Researcher: A tyrosine on one strand of the target lies among the hydrophobic side chains of this site. The target is a 14 kDa fatty acid-binding protein-like sequence from Saccoglossus kowalevskii, and the binder is a nanobody.

Target: MSILQLMIGKWKHDRDSDDDDLIEVLMQGMGLPLAVARITACSSPVINISQNGDVYCIQFDIEKQSFVATFKIGQPFDEMTNPMGKKRKSLTYIDDEGRLVMKAVDPKDTFISIWNVQGDELTTTLVDDDEKAVRYYHRV

Starting nanobody: EVQLVESGGGQVETGGSLRLSCQASGSLSSSALVAWFRQRPGKEREFVATIATASGETTYGSSVKGRFTISRDNAKSTVYLQMNSLKPEDTAVYYCYAIYGLKDSWGQGTQVTVSS

A model of the two together, with the target as the first chain:
């Protein structure tokens, strides 16, 4: 079963590899406004991942806000559809370890997220320049 | 660090064809993905075509689909963009792009000018 098939479903935030301050920094690197980045770091968001044909949708719900990425593998897309968030051109590919990488394409944008599933645990590894942290989610 | 050098740009009339080449200093088989982007006058850099290394799957921007073809020759460490049925709106600087691990590399660009 491919990583993409394993990712389909609903996932609830469980824990992080690092404290809220580092998560907040990485959320700002993701393009979230400062207040939203803090709320995201301190809360337990839900991720809903779905597929229609070759199109994937990742919906990330925080409080009263939703952030949606809709994409085909290997085809650049606009990552943020919420007008309060940073607009980012991104693309996705599968790495040598079979993980899904979502990487910014703009030469000045260093943000990367790496998505993996092992059993009923989804991990999102957030990378921006020298900063790195992992968010852990369980299937619900 | 992998270097990418584009060539094959030039001036061509509407309806004409050009083939762009991109020479990589490292092995293309070690990349995760290679692609072409372009920057039209006064516009942001935009996606043209991609080819995934493992699957060989290609994708194209809507404005070029059916007219442009991305391909590669791993033995020559070269990526190609065959551009057919060229239009004035295809006038742009074309950039080669590749991902190795988590890092991307950009070429310097090659100018394509399509005269009406």
């Amino acid at each position: 079963m491919s990583i993409l098939q394993l990712m389909i479903g609903k996932w609830k935030h469980d824990r992080d590899s690092d404290d809220d301050d580092l998560i907040e920094v990485l959320m700002q690197g993701m393009g979230l406004p400062l207040a939203v980045a803090r709320i995201t770091a301190c809360s337990s968001p839900v991720i809903n991942i779905s597929q229609n044909g070759d199109v994937y949708c990742i919906q990330f719900d925080i409080e009263k806000q939703s952030f949606v990425a809709t994409f085909k593998i290997g085809q650049p897309f606009d990552e943020m559809t919420n007008p309060m968030g940073k607009k980012r051109k991104s693309l996705t590919y599968i790495d040598d370890e079979g993980r899904l990488v979502m990487k910014a394409v703009d030469p000045k944008d260093t943000f990367i997220s790496i998505w993996n599933v092992q059993g009923d645990e989804l991990t999102t590894t957030l990378v921006d320049d020298d900063e790195k942290a992992v968010r852990y989610y369980h299937r619900v | 660090e992998v270097q990418l050098v584009e060539s094959g740009g030039g001036q061509v009339e509407t309806g004409g064809s050009l083939r762009l080449s991109c020479q990589a200093s490292g092995s293309l088989s070690s990349s995760a993905l290679v692609a072409w982007f372009r920057q039209r006058p006064g516009k942001e850099r935009e996606f043209v075509a991609t080819i995934a290394t493992a699957s060989g799957e290609t994708t194209y921007g809507s404005s070029v689909k059916g007219r442009f073809t991305i391909s590669r020759d791993n033995a020559k460490s070269t990526v190609y963009l065959q551009m057919n049925s060229l239009k004035p709106e295809d006038t742009a600087v074309y950039y080669c792009y590749a991902i190795y691990g988590l890092k991307d590399s950009w070429g310097q660009g090659t100018q394509v000018t399509v005269s009406s």

How do they meet?

Modeller: All structures and outcomes here come from computation, not experiment. Numbering is sequential along each chain, with no antibody scheme. That tyrosine, Y93, shares the target's strands with L91, V101, K103, I112 and I114, which the binder meets through CDR1 and CDR3. CDR2 and the framework cover the target loop from G74 to P76.

Researcher: Take T50->D/I99->T. Binder T50, in CDR2, hydrogen-bonds to the backbone of target G74, and I99, in CDR3, rests on target Y93. Stronger binder, weaker binder or no change?

Modeller: Predicted weaker, so the start remains the running best. No reliable pose emerges. Aspartate normally cannot donate a hydrogen bond, and threonine offers the ring less hydrocarbon; either could matter.

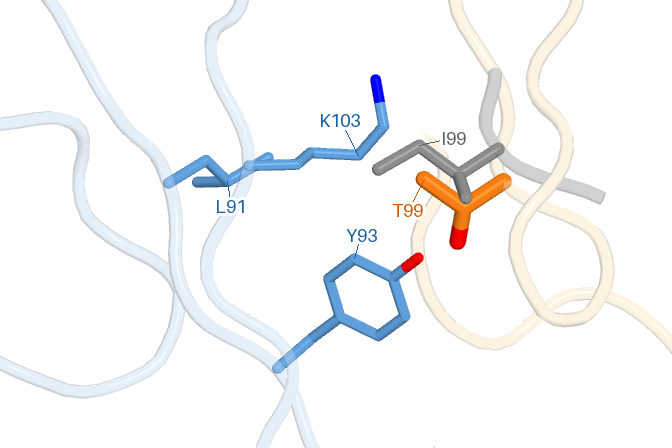
I99->T near target L91, Y93 and K103, with the old side chain gray, the new one orange and target residues blue. Dashes in these pictures mark polar contacts in a single prediction; the description keeps to bonds found in a majority of the models.

Researcher: Neither A52 in CDR2 nor Y100 in CDR3 has a steady target contact. Is the interaction likely to be reinforced by A52->L/Y100->K?

Modeller: Yes, greatly, by prediction, and this becomes the running best. L52 reaches target I73, while K100 holds no contact. Binder Y97 and I99 gain target L91, and T50 settles against target G74, though binder W106 loses target P107. Leucine against isoleucine is a plausible gain, but the swaps share the credit.

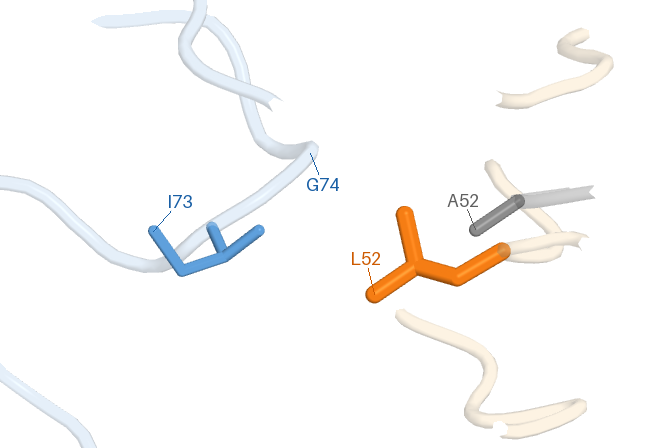
A52->L beside target I73 and G74.

Researcher: Binder L52 now leans on target I73, and the binder's own K103, in CDR3, has no lasting partner. How does L52->Y/K103->R look?

Modeller: Poor; predicted binding deteriorates sharply. Y52 touches target I73 and Y93 and hydrogen-bonds to the I94 backbone, while R103 stays free. Binder S31 gains target D95 and D96, but binder A32, I99 and L102 lose target Y93, L91 and V101, respectively. The larger ring may shift the nanobody off its hydrophobic footing.

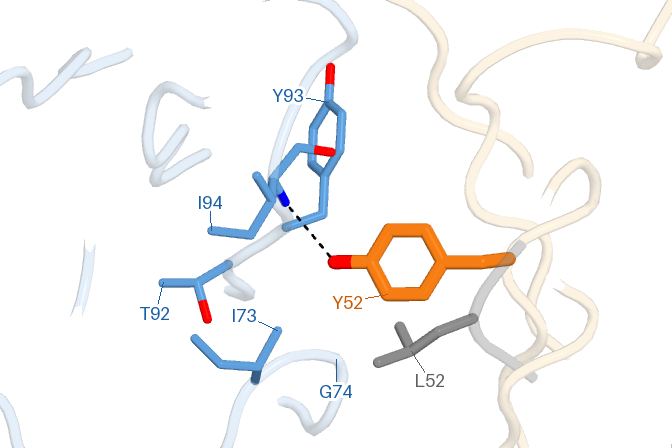
L52->Y with target I73, G74, T92, Y93 and I94.

Researcher: Is S31->L/L52->A predicted to improve on the running best? S31, in CDR1, has no steady contact, and L52 has target I73.

Modeller: No, a step backward. Neither new residue engages the target, and binder I99 loses target L91. Alanine is probably too short to reach target I73, though the other swap may contribute.

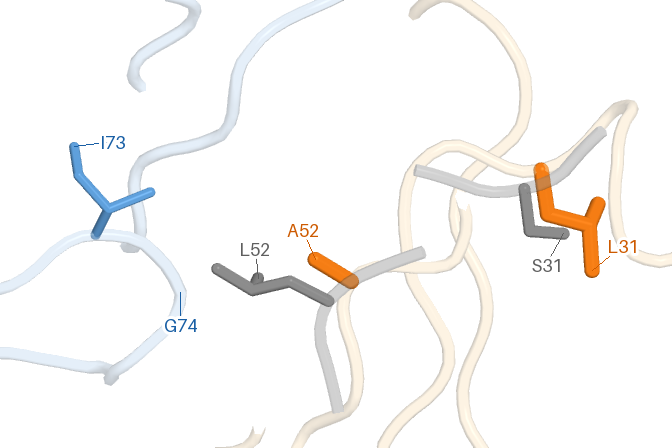
L52->A and S31->L, with target I73 and G74.

Researcher: Binder L33, in CDR1, grazes target G74, L91, T92 and Y93. L102, in CDR3, nestles against target V101, I112 and I114. Is L33->Q/L102->F stronger, weaker or unchanged?

Modeller: Much weaker, as modelled, with no trustworthy placement. Glutamine brings a polar amide to a greasy surface, and phenylalanine may be too broad for the leucine's spot.

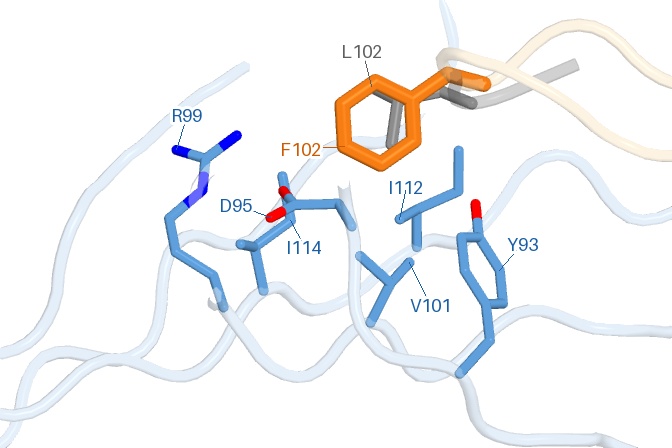
L102->F, laid onto the earlier pose, with target Y93, D95, R99, V101, I112 and I114.

Researcher: Is L33->D/L102->P, replacing the same two leucines and their contacts, likely to reinforce the interaction?

Modeller: No, it is likely badly undermined, and the docking is uncertain. Aspartate may bury a charge, while proline shortens the side chain and constrains the CDR3 backbone.

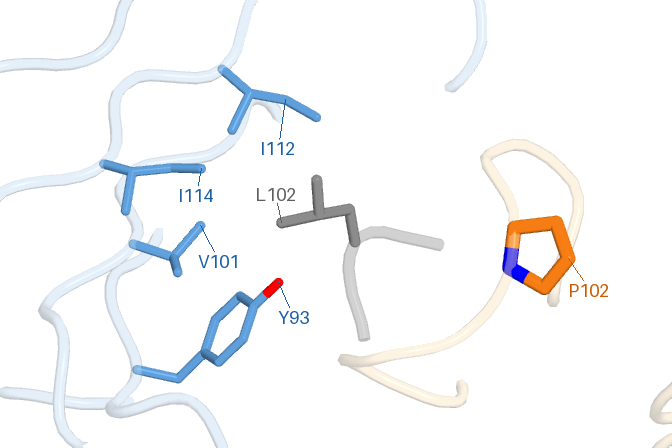
L102->P, laid onto the earlier pose, with target Y93, V101, I112 and I114.

Researcher: How does S31->L/T53->V look? Neither S31 nor T53, in CDR2, keeps hold of the target.

Modeller: Promising: predicted binding improves, making this the running best. Neither new side chain makes a steady contact, and binder I99 loses target L91, so contacts don't explain the gain. It does suggest that the earlier setback with L31 owes more to losing L52.

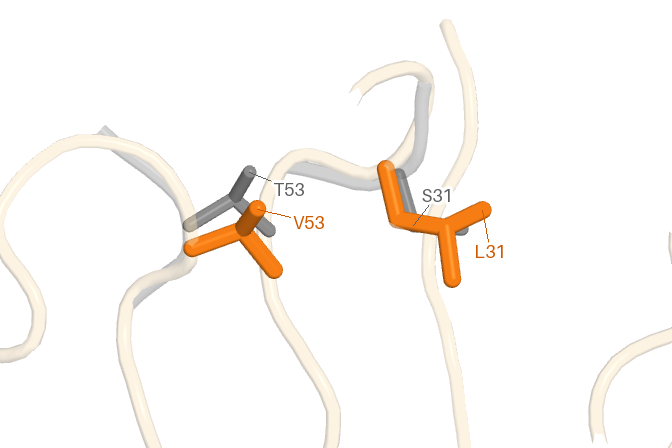
S31->L and T53->V, with no target residue close enough to draw.

Researcher: Here binder L33 rests on target L91, and T59, in CDR2, both presses against and hydrogen-bonds to target Q75. Is L33->F/T59->N an expected improvement?

Modeller: No, a long step backward, without a dependable pose. Phenylalanine keeps the hydrophobicity but may not fit, and asparagine places its polar atoms differently from threonine.

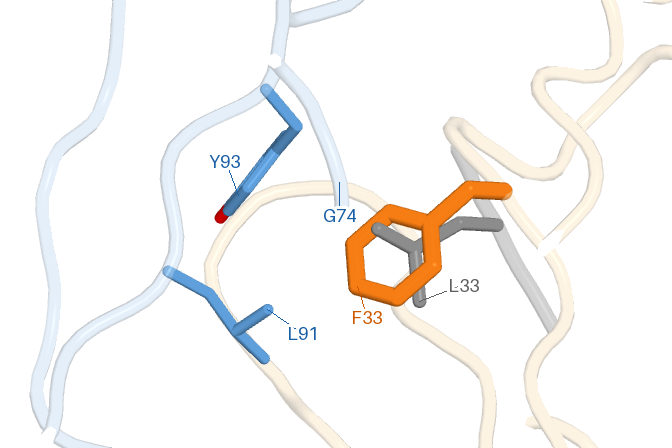
L33->F with target G74, L91 and Y93.

Researcher: L33->T/G101->A alters that contact with target L91 and a CDR3 glycine whose backbone hydrogen-bonds to target Y93. Stronger, weaker or the same?

Modeller: Predicted far weaker, and the binder finds no convincing position. Threonine may fall short of target L91, and even a methyl could disturb the backbone's approach to the tyrosine.

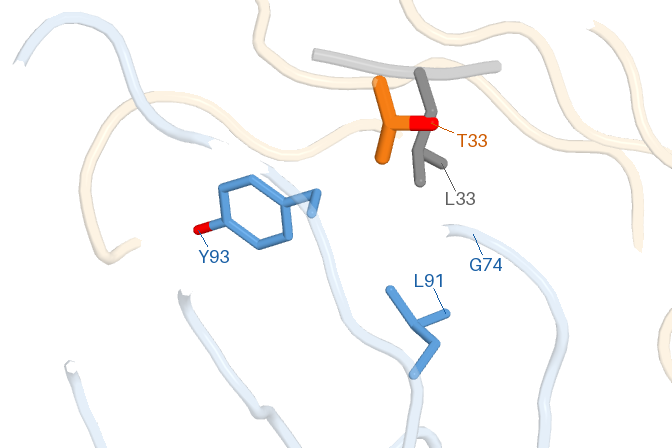
L33->T with target G74, L91 and Y93.

Researcher: In CDR3, Y97 lies against target L91 and I99 against target Y93. Is Y97->W/I99->F likely to reinforce binding?

Modeller: No, it is likely severely undermined. The modelled arrangement is too uncertain to read contacts from, but two enlarged side chains could crowd these strands.

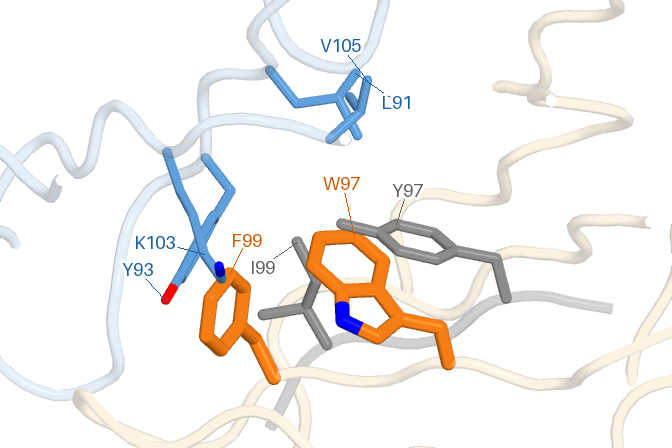
I99->F and Y97->W with target L91, Y93, K103 and V105.

Researcher: Binder V53 has no steady partner, and E57, in CDR2, sits near the like charge of target D54. How does V53->T/E57->R look?

Modeller: Poor; computed binding deteriorates. R57 only brushes target D54, and T53 makes no lasting contact. Removing the repulsion apparently buys too little. The result fits a preference for valine at 53, without isolating it.

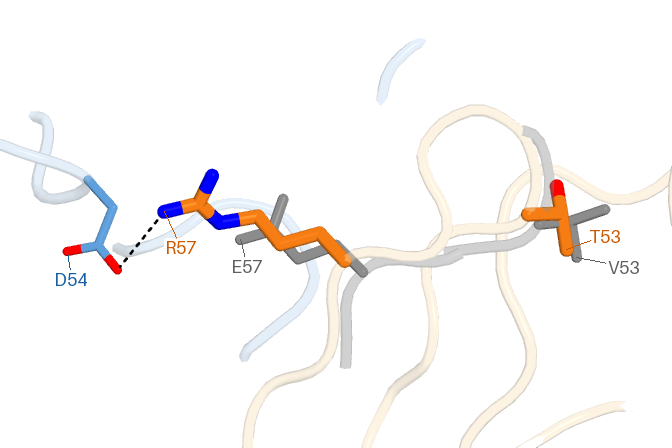
E57->R and V53->T, with target D54.

Researcher: Binder A32, in CDR1, touches target Y93, and T59 has its hydrogen bond to target Q75. Is A32->V/T59->N predicted to be an improvement?

Modeller: No, a large step backward. V32 and N59 keep those neighbours, but the hydrogen bond goes. Binder T50 loses its packing on target G74 and L102 loses target I112, although binder I99 regains target L91. The missing bond or valine's extra bulk may unsettle the fit.

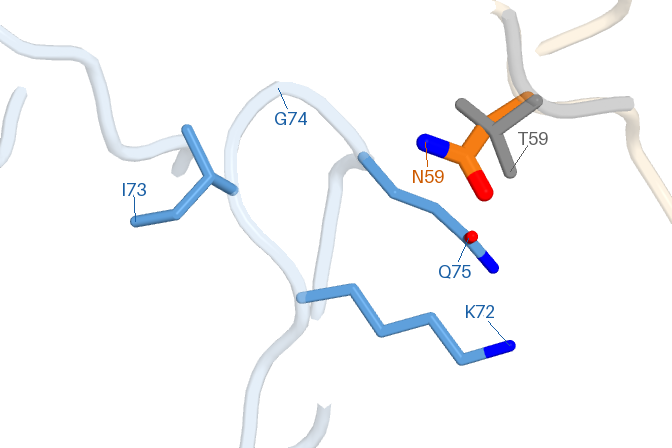
T59->N with target K72, I73, G74 and Q75.

Researcher: In the running best, L52 only skims target I73 and G74, while L102 covers target V101, I112 and I114. Is L52->K/L102->A stronger, weaker or unchanged?

Modeller: Much weaker by prediction, with no settled pose. Alanine presumably leaves the hydrophobic cluster uncovered, and lysine brings charge near an isoleucine.

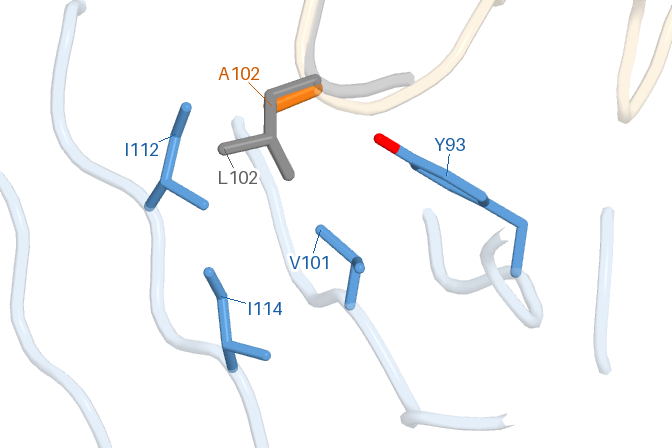
L102->A, laid onto the earlier pose, with target Y93, V101, I112 and I114.

Researcher: Y97->R/L102->K replaces the side chains on target L91 and on that cluster. Is the interaction likely to be reinforced?

Modeller: No, likely greatly undermined, and no credible complex forms. Both swaps put positive charge against hydrocarbon, which probably cannot repay the cost of shedding water.

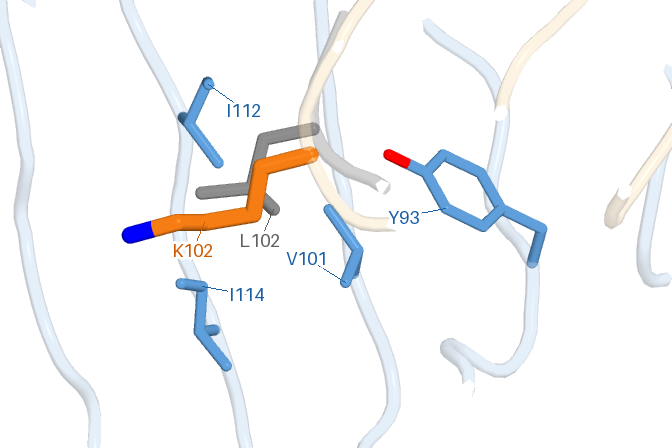
L102->K with target Y93, V101, I112 and I114.

Researcher: How does L33->D/L52->T look, given L33's contact with target L91 and L52's light touch on target I73 and G74?

Modeller: Very poor; predicted binding falls steeply and the placement is unreliable. Both replacements are shorter and more polar, so they plausibly give up hydrophobic cover.

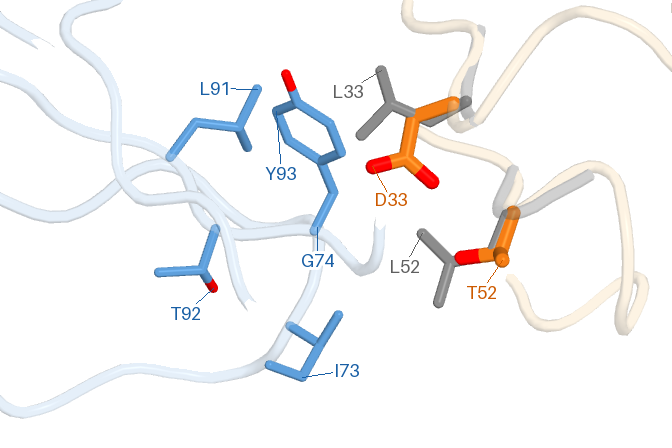
L33->D and L52->T, laid onto the earlier pose, with target I73, G74, L91, T92 and Y93.

Researcher: L52->D/A54->P changes that same light contact and a CDR2 alanine with no steady partner. Is it an expected improvement?

Modeller: No, a major step backward. Neither new residue holds the target, though binder L33 gains target G74 and binder D104 packs against target K103. Aspartate may suit the isoleucine's surroundings poorly, or proline may distort CDR2.

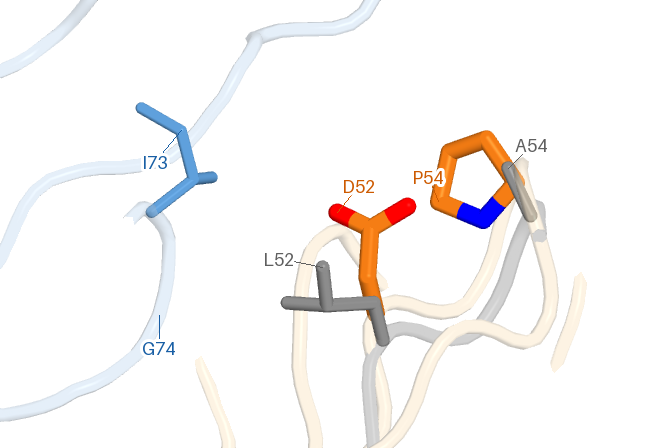
L52->D and A54->P with target I73 and G74.

Researcher: Y97->V/L102->M alters the contacts with target L91 and with target V101, I112 and I114. Stronger, weaker or no change?

Modeller: Far weaker, as computed. V97 loses target L91, and M102 keeps both isoleucines but misses target V101. In the framework, F47 loses target Q75 and W106 loses target V105. Hydrophobicity alone seems insufficient; reach and shape probably matter too.

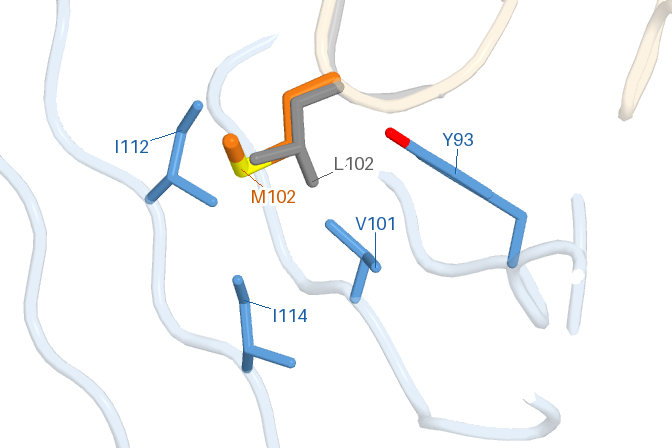
L102->M with target Y93, V101, I112 and I114.

Researcher: With L52 skimming target I73 and G74, and I99 on target Y93, is L52->F/I99->V likely to reinforce binding?

Modeller: No, it is likely heavily undermined. F52 sits more firmly on target I73 and G74, V99 retains target Y93, and the backbone of binder Y60 gains a hydrogen bond to target Q75. These contacts don't account for the loss.

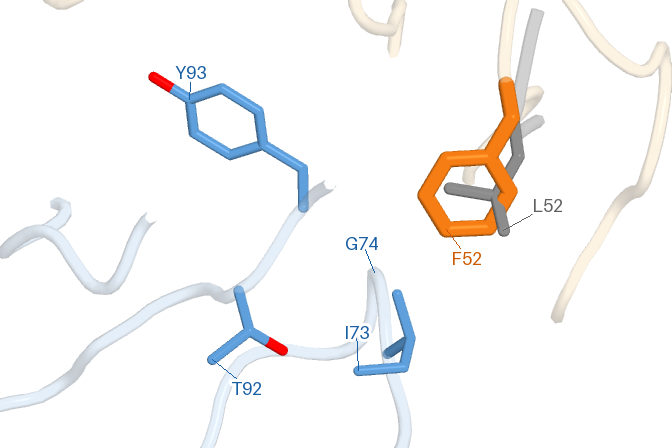
L52->F with target I73, G74, T92 and Y93.

Researcher: Which design is best overall?

Modeller: The one carrying S31->L/A52->L/T53->V/Y100->K, predicted to bind far better than the start, with a confidently modelled interface.

Final nanobody: EVQLVESGGGQVETGGSLRLSCQASGSLSSLALVAWFRQRPGKEREFVATILVASGETTYGSSVKGRFTISRDNAKSTVYLQMNSLKPEDTAVYYCYAIKGLKDSWGQGTQVTVSS

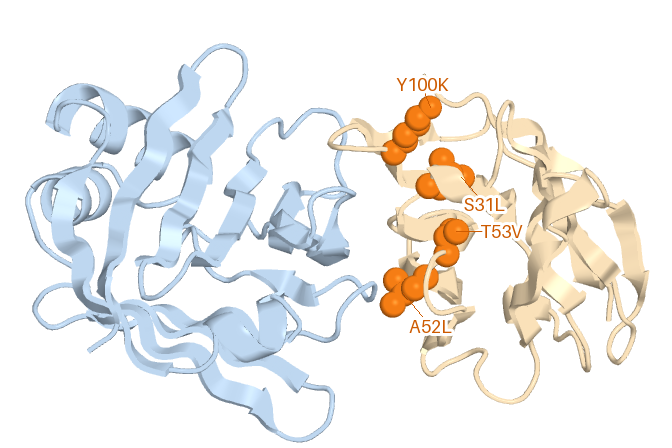
The final complex, target pale blue and binder pale orange, with side chains that differ from the start as orange spheres.

Researcher: What does this target want from a binder?

Modeller: The predictions favor closely fitted hydrophobic cover on its strands: binder L102 on target V101, I112 and I114; binder L33 and Y97 on target L91; and binder A32 and I99 on target Y93, which also hydrogen-bonds to the backbone of binder G101. Binder D104 adds a salt bridge to target K103.

At the target's loops, they favor binder threonines at 50 and 59, hydrogen-bonding to the G74 backbone and Q75, and a leucine at 52 near target I73. Framework F37, F47 and W106 cover target Q75, P76 and V105. Binder L31, V53 and K100 accompany the gains without steady contacts.

Swaps come in pairs, so individual preferences are inferences. Still, the predictions argue against charged or polar replacements on the hydrophobic patches, larger rings at binder positions 33, 52, 97, 99 and 102, and trimming the side chains that reach the strands.